Researcher: The target is PDZ domain-containing protein 1, with the sequence GSSGSSGPKLCRLAKGENGYGFHLNAIRGLPGSFIKEVQKGGPADLAGLEDEDVIIEVNGVNVLDEPYEKVVDRIQSSGKNVTLLVCGKKSGPSSG

The starting minibinder is MEKYKVLAAILKRIRRGGRVYYVLYAFVEDENGRIEVWEYEFPGRYARLARKLARLFMRAAAQ

Predicted complex (target, then binder):
Amino acid sequence: GSSGSSGPKLCRLAKGENGYGFHLNAIRGLPGSFIKEVQKGGPADLAGLEDEDVIIEVNGVNVLDEPYEKVVDRIQSSGKNVTLLVCGKKSGPSSG
Amino acid sequence: MEKYKVLAAILKRIRRGGRVYYVLYAFVEDENGRIEVWEYEFPGRYARLARKLARLFMRAAAQ
């Protein structure tokens, strides 16, 4: 099956000492943000986030039409936990 | 934070084993001019989400 590599995934992150263990990047002309630089062993990694995952919702709120700065603010304002709905980038035919 | 530019996006509907899936292909250029293809797959029940995301990527490509 492909249940782990396709479609939206709901990820709950607990904030660690150094934050959630990922960075957000923006794409020119695209509102919203995508996941980058996931720290191995950090909260994002443990929750199943991967590089180039696109953030759809933050804590149940759709952010696809929100500018990058607003998405960052929502995540940073979530206190000790954040729940992200993301669309995972499919790994290619490289070893999976 | 603007390290990537969308060059093009294509949304395909694919039948696989009696199930319908949507695959969004996003052609992006990184900061070094290198072109990557990002692929997002959606089960058929997420057709609305797939189309919304595709529209956003296509709009970014028209920029």
């Amino acid at each position: 099956g492909s249940s782990g590599s396709s479609g939206p995934k709901l990820c709950r992150l607990a904030k660690g000492e150094n934050g959630y263990g990922f960075h957000l990047n923006a794409i020119r002309g695209l509102p919203g943000s995508f996941i980058k630089e996931v720290q191995k062993g950090g909260p994002a990694d443990l929750a199943g986030l991967e590089d180039e995952d696109v953030i759809i919702e933050v804590n149940g709120v759709n952010v696809l039409d929100e500018p990058y700065e607003k998405v960052v603010d929502r995540i940073q304002s979530s206190g000790k936990n954040v729940t992200l709905l993301v669309c995972g980038k499919k790994s290619g035919p490289s070893s999976g | 934070m603007e390290k990537y530019k969308v060059l093009a996006a294509i949304l395909k509907r694919i039948r696989r084993g009696g199930r319908v899936y949507y695959v969004l292909y996003a052609f992006v250029e990184d900061e070094n001019g290198r072109i990557e293809v990002w692929e997002y797959e959606f089960p058929g029940r997420y057709a609305r989400l797939a189309r919304k995301l595709a529209r956003l990527f296509m709009r970014a490509a028209a920029q």

Modeller: All the structures and outcomes here are computed, and none is measured by experiment.

Researcher: How do you rate W38F+L53A as a change to the binder?

Modeller: Harmful, by the prediction. Binder W38 starts against target I27, F34, E52 and K89, while binder L53 grazes target V54 and L64. Both side chains shrink, which may leave gaps, but this candidate cannot be placed reliably on the target. The starting design stays.

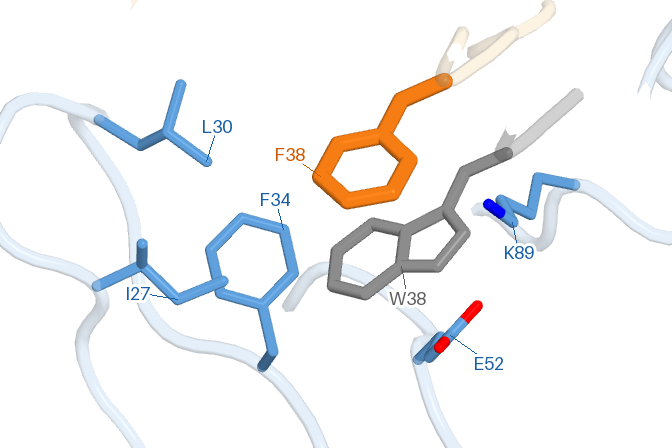
Binder change W38F, with the old side chain gray, the new one orange, and target I27, L30, F34, E52 and K89 blue. Only one of the repeated predictions is pictured each time, with dashes for its possible hydrogen bonds; the description keeps to bonds found in a majority of the models.

Researcher: Is E39H+Y46W+L56M likely to make the binder stickier?

Modeller: No, predicted binding is about the same. Binder H39 loses the salt bridge to target K90 but keeps the backbone hydrogen bond. Binder W46 and M56 add contacts with target L85 and P31, respectively. Gains and losses may cancel, and the changes are not kept.

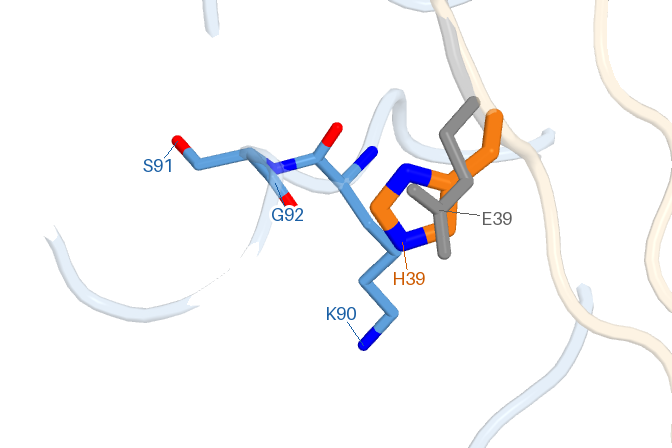
E39H beside target K90, S91 and G92.

Researcher: What is the expected outcome of Y40I+F42I+L56Y?

Modeller: Greatly diminished binding is expected. Binder Y40 lies across target V54, C87, G88 and K89, and binder F42 also meets target C87. Isoleucines may cover that surface poorly, though the model settles on no dependable arrangement and L56Y could share the blame.

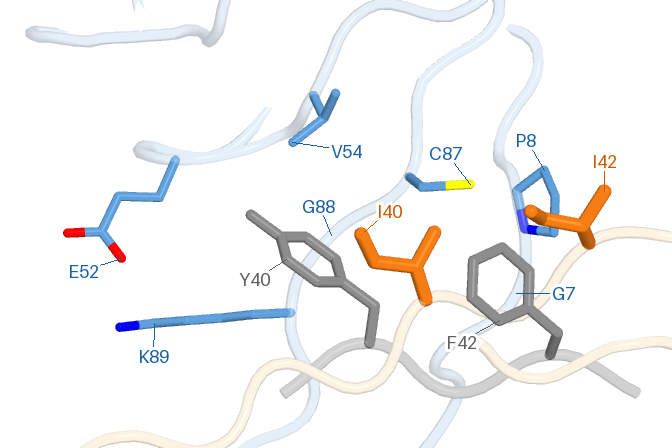
Y40I+F42I near target V54, C87, G88 and K89.

Researcher: What happens to binding with V28L+L49Q?

Modeller: It is predicted to rise sharply, making this the best design so far. The longer binder L28 reaches target L30, where valine had no lasting contact. Binder Q49 gives up target P8, keeps I56 and hydrogen-bonds to E57. The binder also shifts, bringing its Y4 and W38 onto target L30. Better burial of that leucine and the new polar bond may both help.

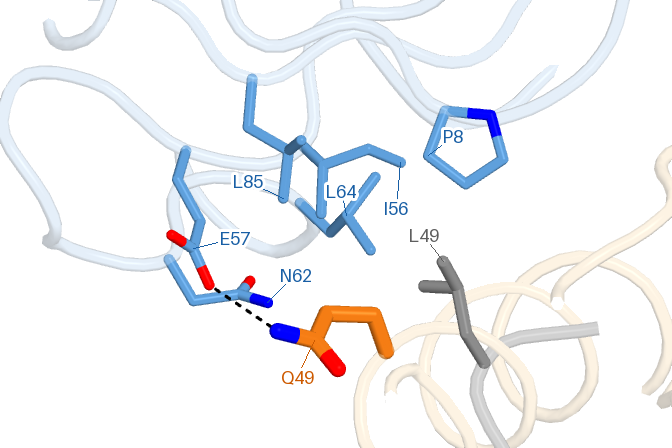
L49Q among target P8, I56, E57 and L85.

Researcher: Would ordering Y4Q+E39F give me a better binder than I have now?

Modeller: No, a far worse one is predicted. Binder Q4 keeps the backbone bond to target R28 and adds a hydrogen bond to N25, but loses the ring's contacts with target I27 and L30. Binder F39 adds target S91. The lost hydrophobic cover is a plausible cause.

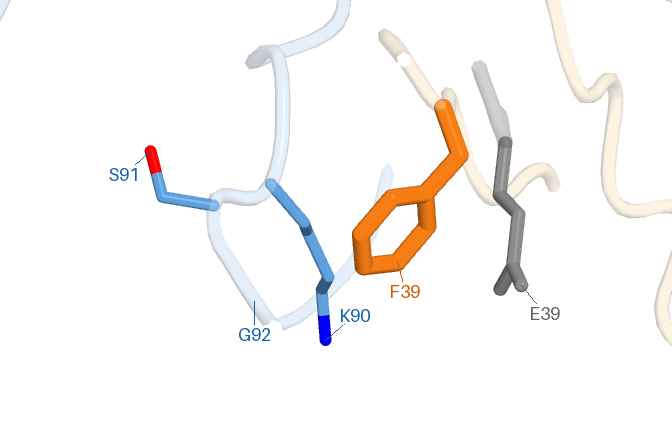
E39F alongside target K90, S91 and G92.

Researcher: How would you rate E2H+E41P+F57Y?

Modeller: Very harmful to modelled binding. Binder P41 rests on target S6 and G7 but loses the salt bridge to K90. Binder H2 only brushes target N25, and binder Y57 trades target P31 for I27 and L30. The backbone bond from binder Y4 to target R28 also goes. Proline lacks a backbone NH and suits strands poorly, which may contribute.

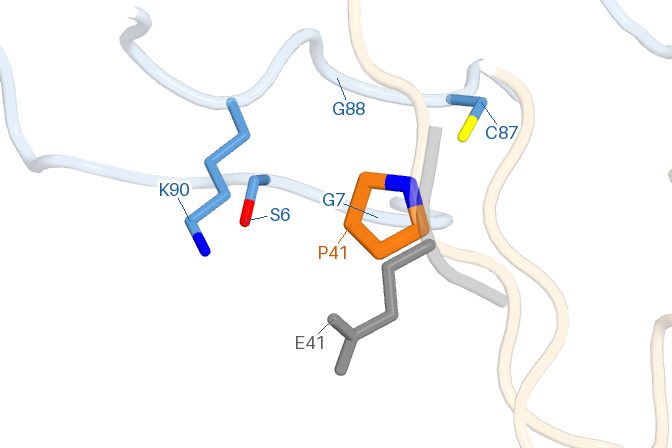
E41P near target S6, G7 and K90.

Researcher: Is E2W+Q49K+A60W likely to be stickier?

Modeller: No, it is predicted to be less sticky. Binder W2 gains a backbone bond to target R28, binder K49 forms a salt bridge with target E57, and binder W60 covers target G29, L30 and P31. Binder W38 does lose target F34, but the contacts do not clearly explain the decline.

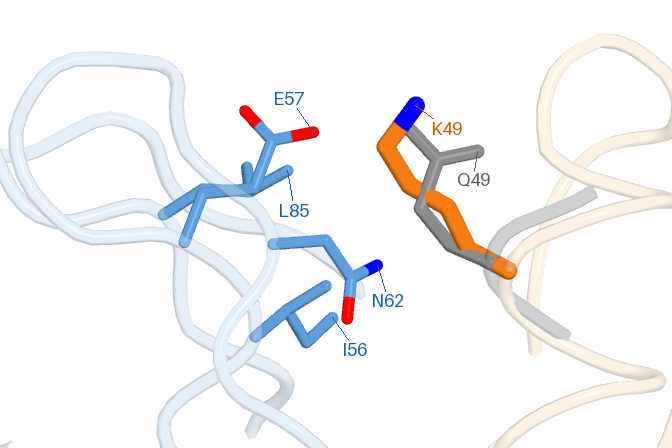
Q49K beside target I56, E57, N62 and L85.

Researcher: What outcome is expected for M1L+Y40F+Q49H?

Modeller: Improved binding is expected, and this becomes the best design so far. Binder H49 keeps target I56 and the hydrogen bond to E57 while adding L85, so a polar ring may suit this mixed patch. Binder F40 retains tyrosine's contacts, and binder L1 has no regular partner. No single change can take the credit.

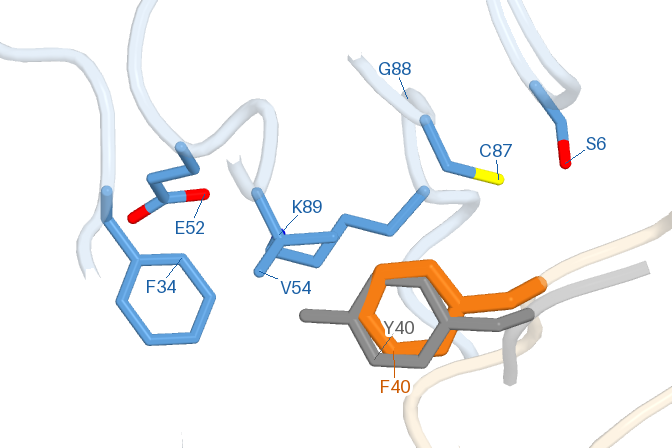
Y40F against target V54, C87, G88 and K89.

Researcher: What happens with Y4F+R34K?

Modeller: Computed binding stays about level, so neither change is kept. Binder F4 holds target I27 and L30 and the backbone bond to R28, suggesting the hydroxyl is dispensable. Binder position 34 makes no consistent contact either way.

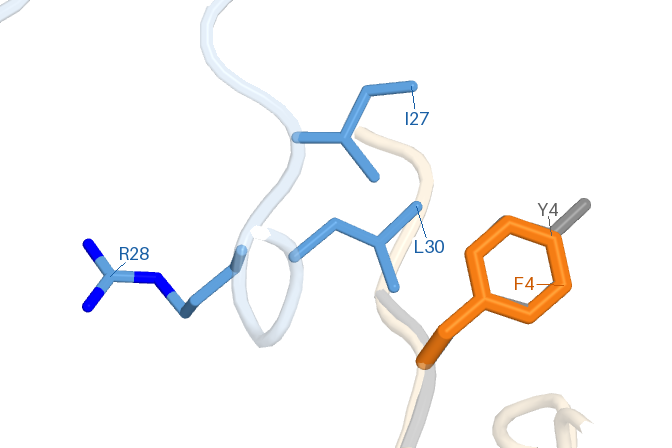
Y4F beside target I27, R28 and L30.

Researcher: Would Y4T+E39S+K52S give me a better binder?

Modeller: No, the prediction is a worse one. Binder T4 loses target I27, and binder S52 loses lysine's hydrogen bond to target N62 and salt bridge to D65. Binder S39 keeps its backbone bond to target K90. The side chains at 4 and 52 are probably too short.

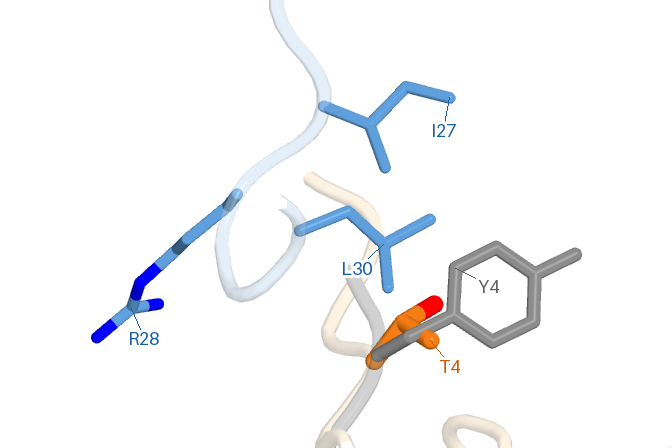
Y4T near target I27, R28 and L30.

Researcher: How do you rate K3E+Y25W+E29R+F40Y?

Modeller: Beneficial in the prediction, and it becomes the best design so far. Binder E3 still lies against target R28 but no longer puts a positive charge beside it, which may relieve repulsion. Binder Y40 meets the same residues as phenylalanine did. Binder W25 and R29 have no persistent target contacts, so any contribution is presumably indirect.

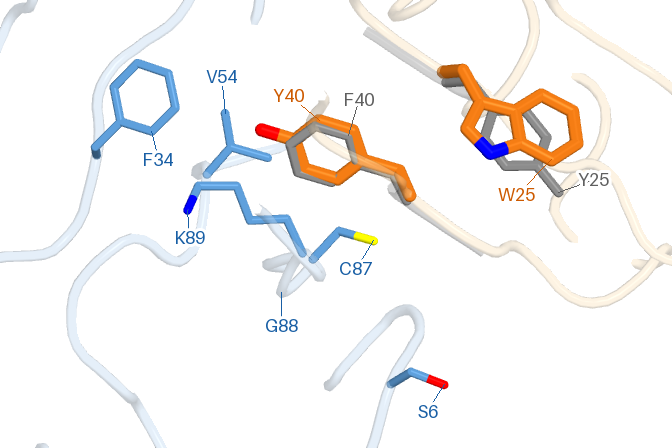
F40Y+Y25W, shown with target F34, V54, C87, G88 and K89.

Researcher: Is E3L+K52N likely to make it stickier?

Modeller: No, less sticky, as modelled. Binder L3 picks up target I27 and a backbone bond to R28, but binder E2 loses its bonds to target N25 and R28. Binder N52 only skims target N62 and L64, with no charge to pair with D65. Either set of losses could matter.

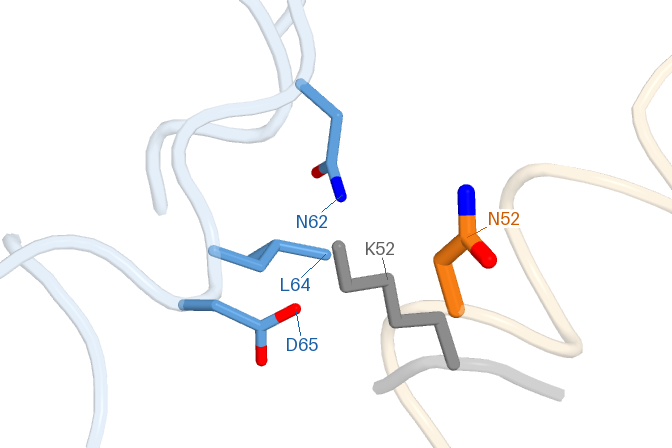
K52N facing target N62, L64 and D65.

Researcher: What should I expect from E3K+Y4F+W38Y+K52R?

Modeller: Much weaker predicted binding. Binder Y38 leaves target F34 and S91 for G92 and P93. Binder R52 keeps the salt bridge to target D65 but loses L64 and the hydrogen bond to N62. Binder K3 restores a positive charge, and it and F4 both reach target S95. Y4F looks tolerated in an earlier candidate, so the other changes are likelier causes.

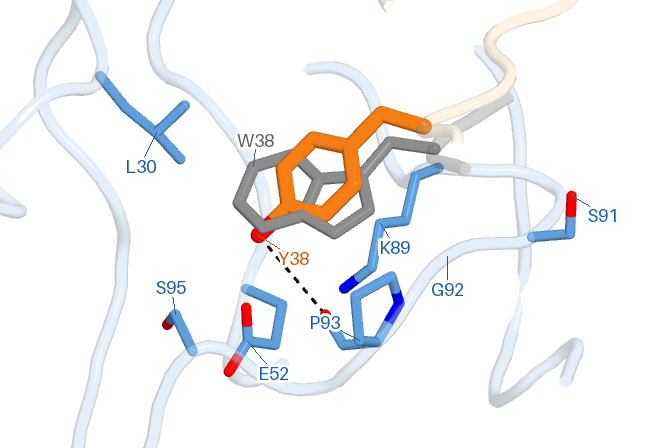
W38Y among target L30, K89, S91, G92 and P93.

Researcher: What happens to binding with Y4I+V37N+E41G?

Modeller: It is predicted to fall steeply. The changed residues keep much the same contacts, which leaves the drop largely unexplained. Elsewhere, binder L28 loses target L30 and binder E2 loses target N25. Glycine and asparagine may loosen the binder strand they share.

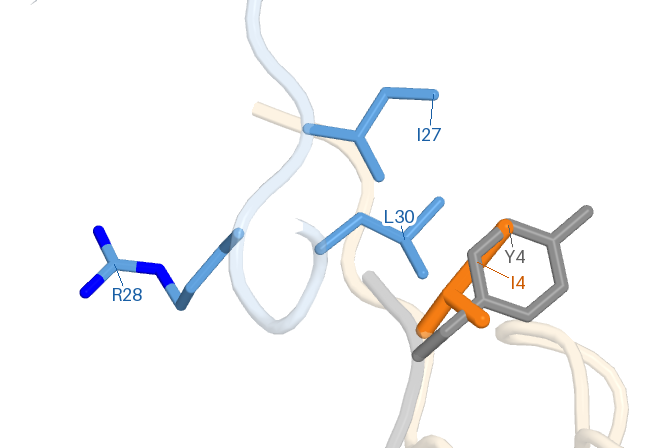
Y4I next to target I27, R28 and L30.

Researcher: Would ordering V6M+L28F get me a better binder?

Modeller: No, a worse one is expected. Binder M6 now presses on target L30, which valine only grazed, and binder F28 keeps that contact too. Hydrogen bonds to target N25 and G92 disappear, perhaps because the added bulk nudges the binder aside.

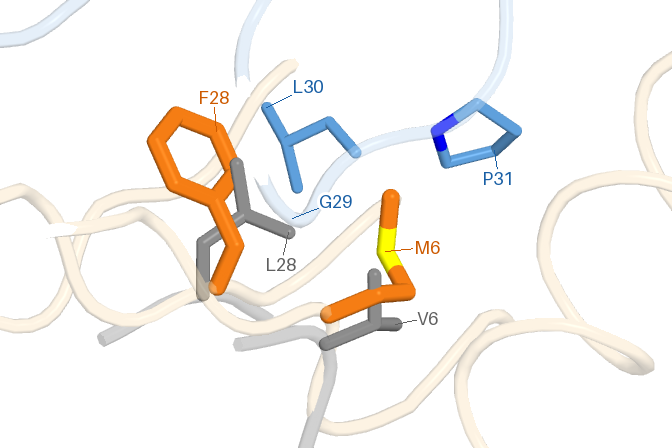
V6M+L28F around target G29, L30 and P31.

Researcher: How would you rate E2K+E3R+W38H+F57E?

Modeller: Very harmful to predicted binding. Binder K2 loses the bonds to target N25 and R28, and binder R3 sets a positive charge near that arginine. Binder H38 keeps target K89 but loses L30, F34 and S91, while binder E57 puts a charge against nonpolar target P31. Each could contribute.

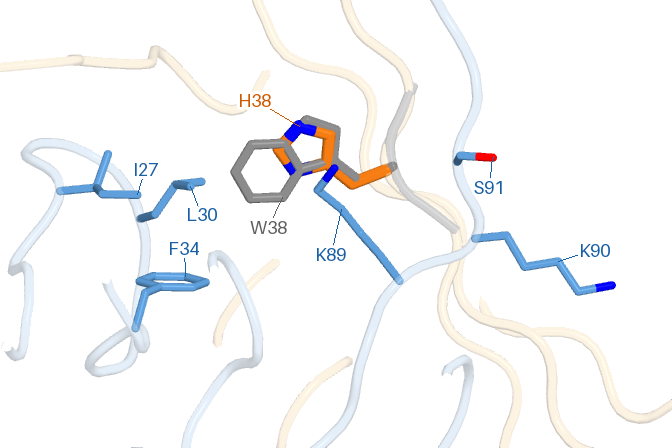
W38H with target L30, F34, K89 and S91.

Researcher: Is E41W+L56Y likely to be stickier?

Modeller: No, it is computed to be far less sticky. Binder W41 hardly engages the target, much like the glutamate, and binder Y56 meets target P31, L64 and D65 as leucine did. These contacts explain little, though binder V37 loses its backbone bond to target G92 and binder H49 loses target L85.

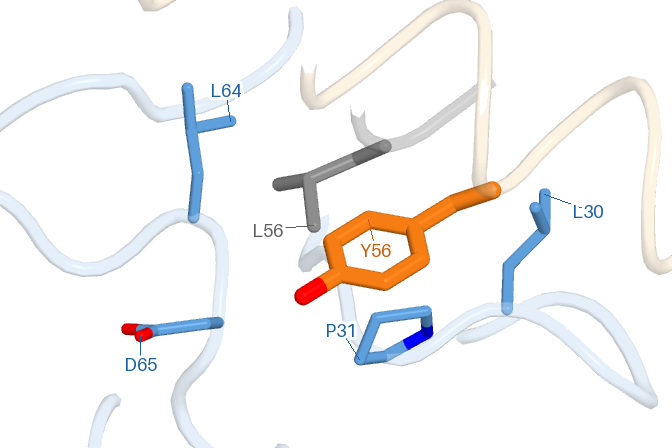
L56Y against target L30, P31, L64 and D65.

Researcher: Which candidate is best overall?

Modeller: The one carrying M1L+K3E+Y25W+V28L+E29R+L49H relative to the start. Its predicted binding is far better than the starting design's, and its interface is modelled with confidence.

Its sequence is LEEYKVLAAILKRIRRGGRVYYVLWAFLRDENGRIEVWEYEFPGRYARHARKLARLFMRAAAQ

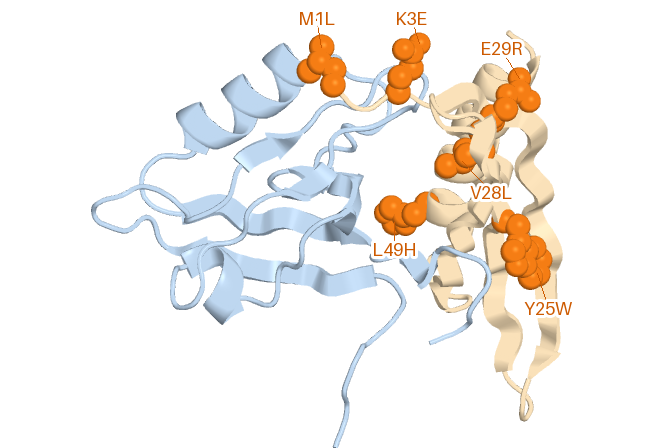
The whole final complex, with the target pale blue, the binder pale orange and side chains that differ from the start as orange spheres.

Researcher: What does this target want from a binder?

Modeller: The predictions favor an aromatic binder strand: W38 against target L30, F34 and K89, tyrosine or phenylalanine at 40 over target V54 and C87, and binder F42 by target P8 and I56. Backbone bonds tie binder 37 and 39 to target G92 and K90, and binder 2 and 4 to target R28. Around target L30, they favor a ring at binder 4 and leucine at 28, with glutamate at binder 3 beside target R28.

On the binder's helix, they favor a hydrogen-bonding histidine or glutamine at 49 for target E57, and lysine at 52 for target N62 and D65. Binder L56 and F57 give target P31 nonpolar cover.

They argue against shrinking binder 38 or 52, losing the rings at 4, 40 or 42, placing positive charge at 3, putting proline, glycine or tryptophan at 41, and adding bulk at 6 and 28 or tyrosine at 56. Because the changes come in groups, each of these preferences is an inference.